The target is small ribosomal subunit protein uS7m, from seed plants (Spermatophyta).

Target sequence: MGDFDGEQKELIKKLVNFRMIDGKRTRVRAIVYKTFHRLARTERDVIKLMVDAVDNIKPICEVVKVGVAGTIYDVPGIVARDRQQTLAIRWILGAAFKRRISYRISLEKCSFAEILDAYRKRGISRKRRENLHGLASTNRSFAHFRWW

Starting binder sequence: NSAEEELEDYIMAIHILLALYMAAAEKDPEKAKLPEEVFDVIYEANIKILEKMKEGEPKKAIEEAEKVIEVLAKLVNDEISYEEFKEEVEKIVQ

Co-folded model of the target and the binder:
Amino acid sequence: MGDFDGEQKELIKKLVNFRMIDGKRTRVRAIVYKTFHRLARTERDVIKLMVDAVDNIKPICEVVKVGVAGTIYDVPGIVARDRQQTLAIRWILGAAFKRRISYRISLEKCSFAEILDAYRKRGISRKRRENLHGLASTNRSFAHFRWW
Amino acid sequence: NSAEEELEDYIMAIHILLALYMAAAEKDPEKAKLPEEVFDVIYEANIKILEKMKEGEPKKAIEEAEKVIEVLAKLVNDEISYEEFKEEVEKIVQ
């Protein structure tokens, strides 16, 4: 952990603690934590690849649904930095799972590509990021409905 | 549901550990061998675990997911071989 900058250390902490709150699931959290710490000391390049892949996928903006006069609009907004990391992690890991299900015939092609594609700024997660930014841009005229 | 949320957290932990193994295979193929086979073992296990949740056995699904997390972590930490990993996971999710 000593060779990573502050933002990278924050990302590693989020990966370790992802969705594991209130002391629940303590055994599972400990297993993931110990694994990350061991790799950070002995296989630093592995952790760096993960961090870089997430950084390449983080979205800047998203849309939220807002009801106005009985109509629901997709209203664009800036994504908080903490949520940017959470969304990217969810997309990369979820994309790998969906890719296997969607392409049952070609299992070998699914197994490595998503993490490496994210690292190389391409693939399903990168397309999702670009689509979300495009949707936010298209709905820019609705931004004034976001009062928070 | 609480049980569904707990299983989702455990499945996410499995995905995080799997992603670490895939990254390890990219950086050091001699230590992280057979990454495609590891991927397949885990995804078949996840499918079987999710089926138990749908069949009304949420406690069993959560127990199996936790055990898979333990075995996968041992593989990521180079504590067991692929063959040992495959056998243990398949025993867990029968």
């Amino acid at each position: 952990m000593g060779d990573f900058d502050g933002e990278q250390k924050e990302l590693i902490k989020k990966l370790v603690n992802f969705r594991m709150i209130d002391g629940k699931r303590t055994r599972v959290r400990a297993i993931v934590y110990k694994t990350f710490h061991r790799l950070a000391r002995t296989e630093r390049d592995v952790i760096k690849l993960m961090v870089d892949a997430v950084d390449n996928i983080k979205p800047i903006c998203e849309v939220v649904k807002v009801g106005v006069a009985g109509t629901i609009y997709d209203v664009p907004g800036i994504v908080a930095r903490d949520r940017q990391q959470t969304l990217a992690i969810r997309w990369i890991l979820g994309a790998a799972f969906k890719r296997r299900i969607s392409y049952r015939i070609s299992l070998e092609k699914c197994s490595f590509a998503e993490i490496l594609d994210a690292y190389r700024k391409r693939g399903i997660s990168r397309k999702r990021r670009e689509n979300l930014h495009g949707l936010a841009s298209t709905n820019r005229s609705f931004a004034h409905f976001r009062w928070w | 549901n609480s049980a569904e949320e707990e299983l989702e957290d455990y499945i996410m932990a499995i995905h995080i550990l799997l992603a670490l193994y895939m990254a390890a295979a990219e950086k050091d193929p001699e230590k992280a061998k057979l990454p495609e086979e590891v991927f397949d073992v885990i995804y078949e296990a996840n499918i079987k675990i999710l089926e138990k949740m749908k069949e009304g056995e949420p406690k069993k699904a959560i127990e199996e997911a936790e055990k898979v997390i333990e075995v996968l972590a041992k593989l990521v930490n180079d504590e067991i071989s692929y063959e040992e990993f495959k056998e243990e996971v398949e025993k867990i999710v029968q």

All structures and binding outcomes here are computed predictions, not measurements.

The first variant carries I16L, in the binder's first helix, where Ile16 rests against the target's Phe36. The modelled interface improves greatly, and this variant becomes the baseline. Leu16 lies against target Leu93, and the binder settles into a different position, bringing its Phe39 to target Lys109 and its Leu50 to target Ile105. Binder Asp28 also moves away from the like charge of target Glu43. Since leucine and isoleucine differ only in branching, the gain probably comes from shape and the repositioning it allows.

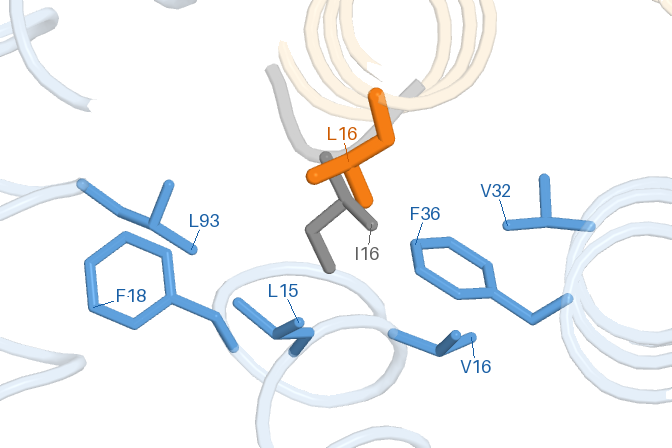
I16L among target residues including Val32, Phe36 and Leu93, with the old side chain gray, the new one orange and the target's residues blue. Each close-up shows one of several predicted models, with close polar atoms joined by dashes; the discussion ignores those that don't recur across predictions.

Further along the same helix, A24L replaces an alanine that only grazes target Val46. The calculation favors the mutation, which joins I16L in the baseline. Leu24 reaches both Val46 and Glu43 of the target, suggesting that it fills space alanine leaves empty. The gain comes even though binder Asp28 is back near target Glu43 and the recently acquired contacts of binder Phe39 and Leu50 are lost.

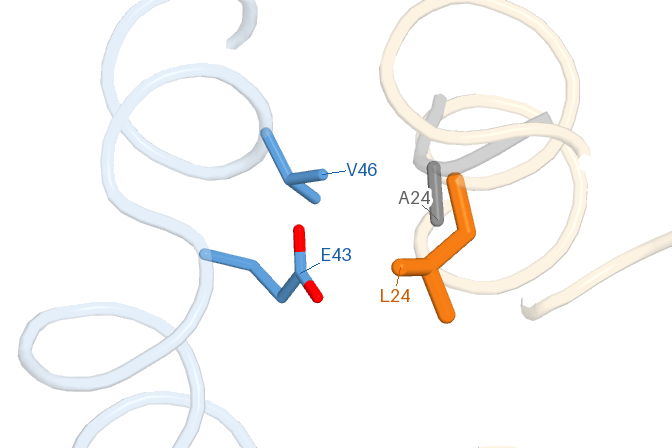
A24L beside target Glu43 and Val46.

The next variant combines D9L in the first helix with N77L in the third. Binder Asp9 forms salt bridges with target Arg19 and Arg25, while binder Asn77 hydrogen-bonds to target Thr35 and Arg38. This variant is expected to be a much weaker binder and is set aside. Leu9 merely brushes the target, and Leu77 lies against target Thr35, Arg38 and Leu39 without the hydrogen bonds. Losing polar interactions is the likely cost, though this pair alone cannot show how much each mutation contributes.

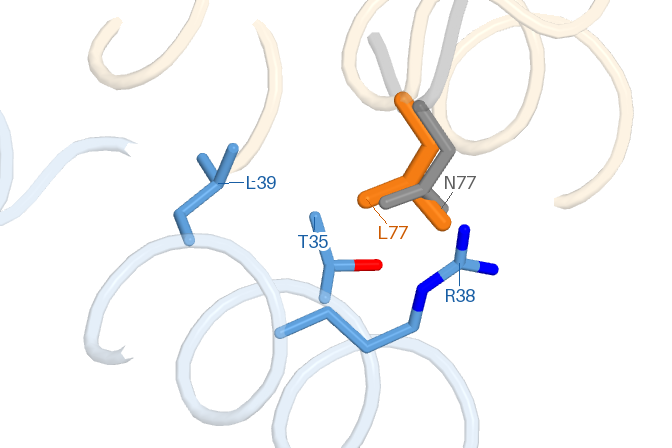
N77L with target Thr35, Arg38 and Leu39.

E26M changes a first-helix glutamate that touches target Leu49 and pairs with target Arg120. The modelled interface deteriorates sharply, so Glu26 stays. Met26 keeps the Leu49 contact and adds target Leu116 and Tyr119, but the salt bridge disappears and the binder shifts. The added hydrophobic contact apparently cannot make up for those changes.

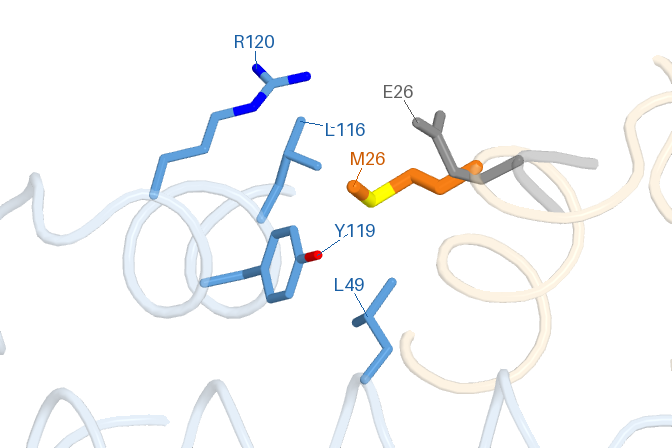
E26M with target Leu49, Leu116, Tyr119 and Arg120.

In H15V, valine replaces a first-helix histidine that leans on target Leu107. The calculation strongly disfavors it, and the baseline stands. Val15 makes only glancing contact with target Leu93. It is probably too short to span the gap that histidine crosses.

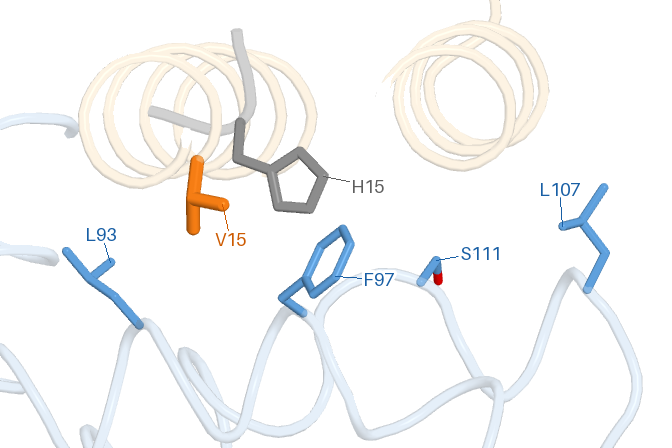
H15V with target Leu93, Phe97, Leu107 and Ser111.

D9L now appears alone, replacing the aspartate that bridges to target Arg19 and Arg25. It is expected to hurt considerably and is not kept. Leu9 finds no lasting contact with the target, which makes sense for an uncharged side chain facing arginines. This mutation is therefore enough to cause a large predicted loss, and the effect of N77L by itself remains unknown.

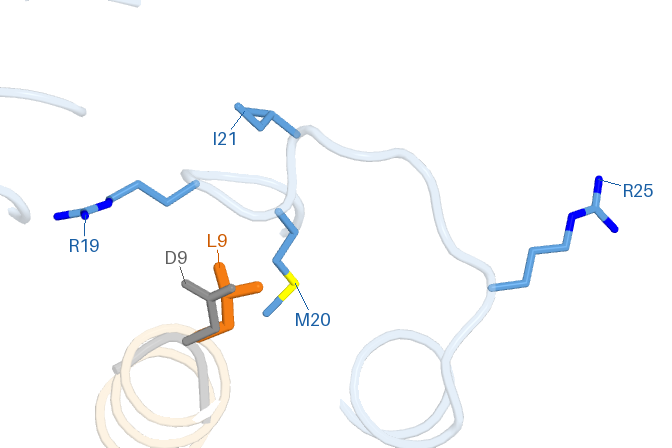
D9L near target Arg19, Met20, Ile21 and Arg25.

L7R puts arginine at a first-helix position where leucine has no consistent contact with the target. The variant is heavily disfavored by the calculation, and Leu7 remains. The binder cannot be placed reliably on the target, so there are no trustworthy contacts to explain the result. One possibility is that Leu7 supports the binder's own fold.

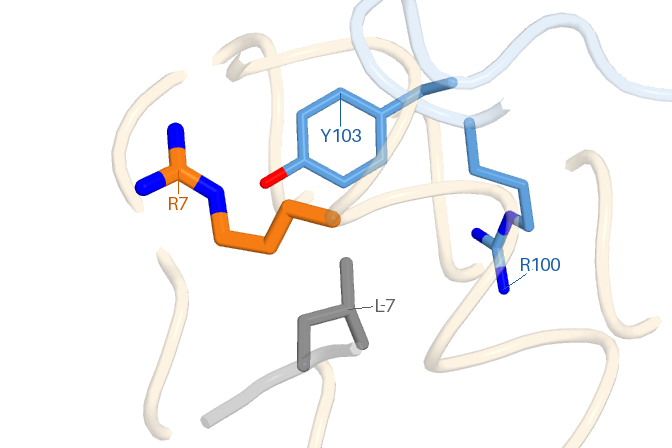
L7R, with the variant overlaid on the baseline's pose, near target Arg100 and Tyr103.

With D9I, isoleucine takes the place of the aspartate paired with target Arg19 and Arg25. A much weaker binder is expected, and the baseline keeps Asp9. Ile9 still touches Arg25 but cannot form salt bridges, and a new one between binder Glu6 and target Arg25 does not rescue the variant. Together, the leucine and isoleucine results suggest that this site needs the negative charge.

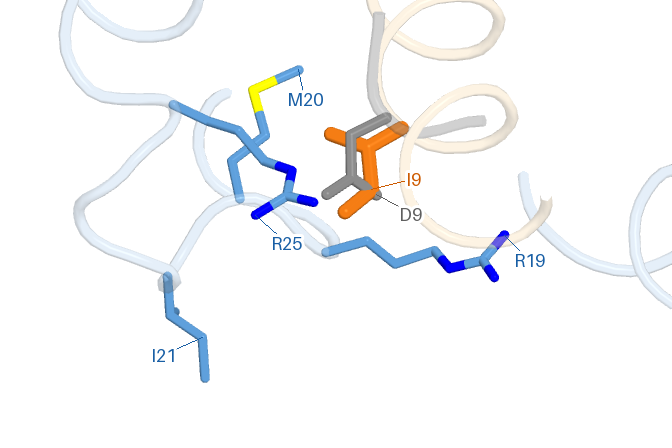
D9I near target Arg19, Met20, Ile21 and Arg25.

Another variant pairs L24N with Y43E. Binder Leu24 sits against target Glu43 and Val46, whereas binder Tyr43, in the second helix, has no stable target contact. The calculation disfavors the pair by a wide margin, and neither mutation is carried forward. No dependable bound arrangement emerges. Asparagine may give up useful hydrophobic packing, or glutamate may unsettle the second helix, but the effects cannot be separated.

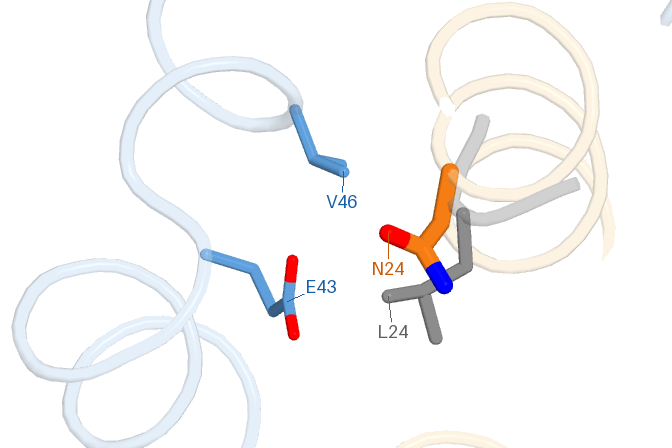
L24N beside target Glu43 and Val46.

L16Y introduces an aromatic ring where the baseline's Leu16 now contacts target Val32. The modelled interface deteriorates badly, leaving leucine in place. Tyr16 hydrogen-bonds to the backbone of target Leu15 and touches that residue along with Phe18, Phe36 and Ile89. Elsewhere, binder Met12 loses target Arg19, binder Ala19 loses target Phe112, and binder Asn77 loses its hydrogen bond to target Thr35. The bulky ring seems to win local contacts at the expense of the wider fit.

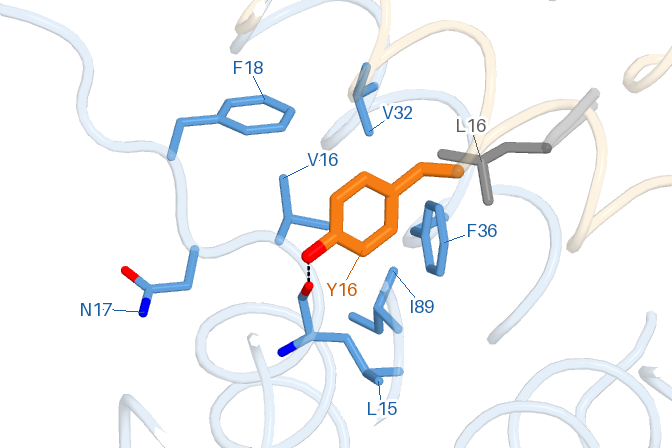
L16Y among target residues including Leu15, Phe18, Val32, Phe36 and Ile89.

M12H alters a first-helix methionine nestled among target Phe18, Arg19, Leu93 and Phe97. The modelled interface is essentially unchanged, and the baseline retains Met12. His12 touches the same residues, which suggests that a ring of comparable size can fill this space about as well.

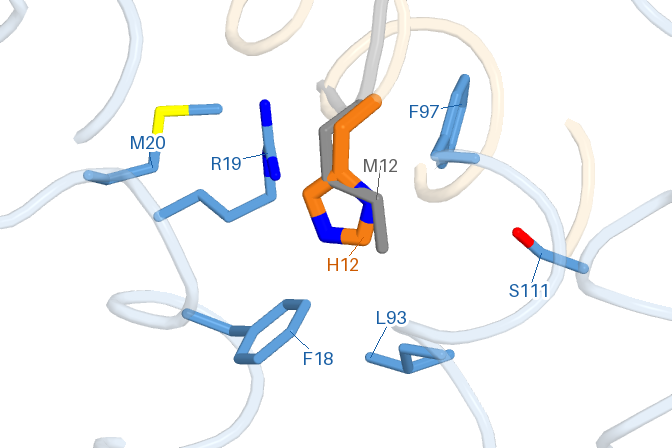
M12H among target residues including Phe18, Arg19, Leu93 and Phe97.

On the third helix, E66V replaces a glutamate that forms a salt bridge with target Arg27. The mutation is expected to hurt substantially and is dropped. Val66 contacts target Val28 instead, and the binder moves, separating its Leu16 from target Val32 and its Ala19 from target Phe112. The charge pair may help hold the whole binder in register.

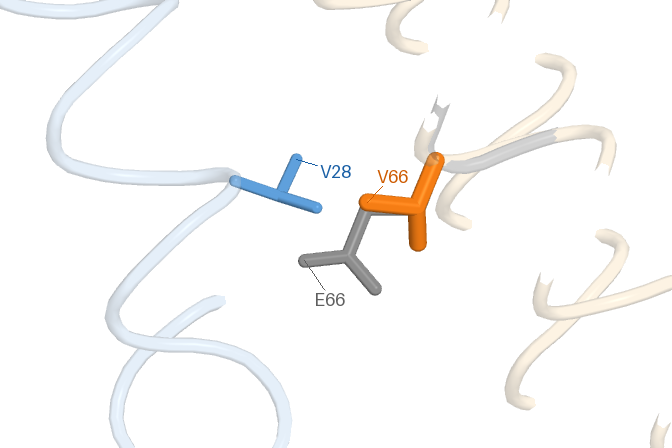
E66V beside target Val28, with the old binder overlaid on the new pose.

H15G removes the histidine side chain that reaches target Leu107. The result is expected to be a far weaker binder, so His15 is retained. Gly15 makes no persistent target contact, and binder Leu20 loses target Met50. As with valine, lack of reach is a plausible cause, and glycine may also loosen the helix.

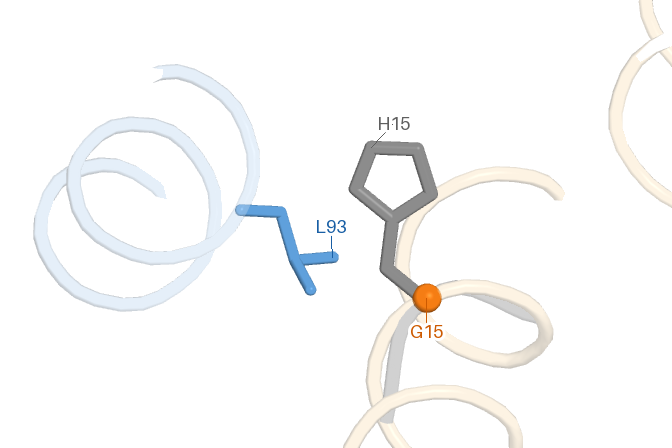
H15G near target Leu93, with the old binder overlaid on the new pose.

Y43F takes the hydroxyl off binder Tyr43, which has no regular partner on the target. The modelled interface deteriorates markedly, and tyrosine stays. Phe43 has no regular partner either, yet the binder shifts and loses contacts with target Arg19, Val32 and Phe112 while gaining others. Direct contacts at this position do not explain the loss, so the hydroxyl may act indirectly.

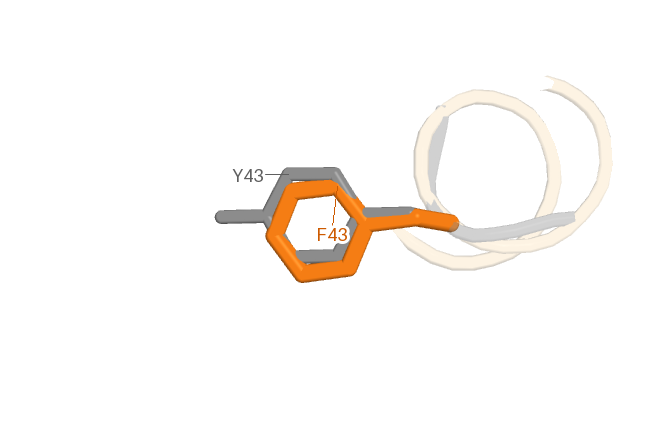
Y43F, with the old binder overlaid on the new pose and no target residue close enough to draw.

D40Q and L50W come together in the second helix, where Asp40 has no sustained target contact and Leu50 touches target Tyr103. The modelled interface improves, and both mutations enter the baseline. Gln40 still lacks a steady partner, while Trp50 lies against Tyr103. In the first helix, Ile11, Met22 and Ala23 gain contacts with target Phe97, Leu107 and Phe112, respectively. A broader aromatic surface against Tyr103 is a plausible explanation, but neither mutation is tested alone, so the credit belongs to the pair.

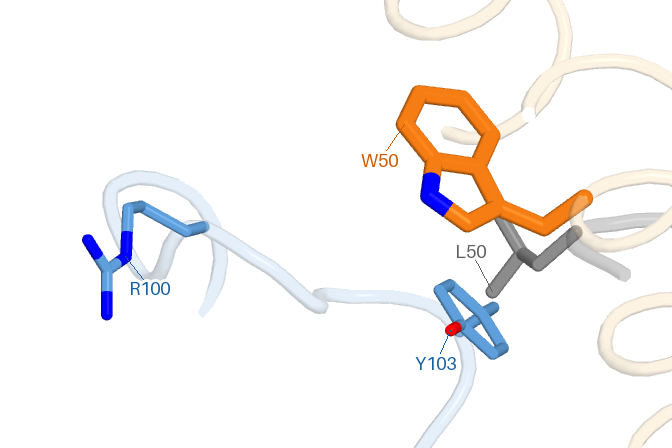
L50W with target Arg100 and Tyr103.

The best design overall carries I16L, A24L, D40Q and L50W. Its interface is modelled with confidence, and it is expected to be a much stronger binder than the starting design.

Final binder sequence: NSAEEELEDYIMAIHLLLALYMALAEKDPEKAKLPEEVFQVIYEANIKIWEKMKEGEPKKAIEEAEKVIEVLAKLVNDEISYEEFKEEVEKIVQ

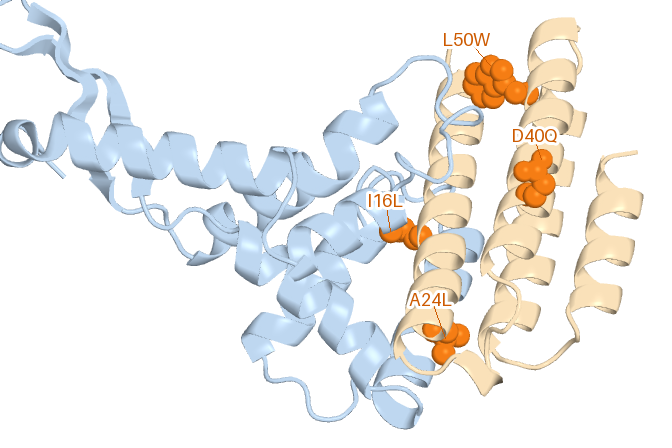
The whole final complex, with the target pale blue, the binder pale orange and the side chains changed by I16L, A24L, D40Q and L50W as orange spheres.

Against this target, the predictions favor a binder whose first helix lays well-fitted side chains along a largely hydrophobic surface. Leucine is preferred at binder position 16, against target Val32, over both isoleucine and tyrosine. It is also preferred over alanine at position 24, against target Val46. Binder Leu17 and Leu20 add to this packing, though neither is varied. Position 12 accepts methionine or histidine, while position 15 does best with histidine, which in the final model hydrogen-bonds to target Ser111. On the second helix, the calculation favors Trp50 against target Tyr103 in combination with Gln40, and it favors keeping Tyr43, which ends up touching target Arg104.

Around that core, the predictions favor acidic partners for the target's arginines: binder Asp9 for Arg19 and Arg25, binder Glu26 for Arg120, and binder Glu66 for Arg27. The best design also keeps Asn77, hydrogen-bonded to target Thr35 and Arg38. The calculations argue against trading those salt bridges for hydrophobic contact, shrinking position 15, crowding position 16, or assuming that a residue without target contacts, such as binder Leu7, is free to change.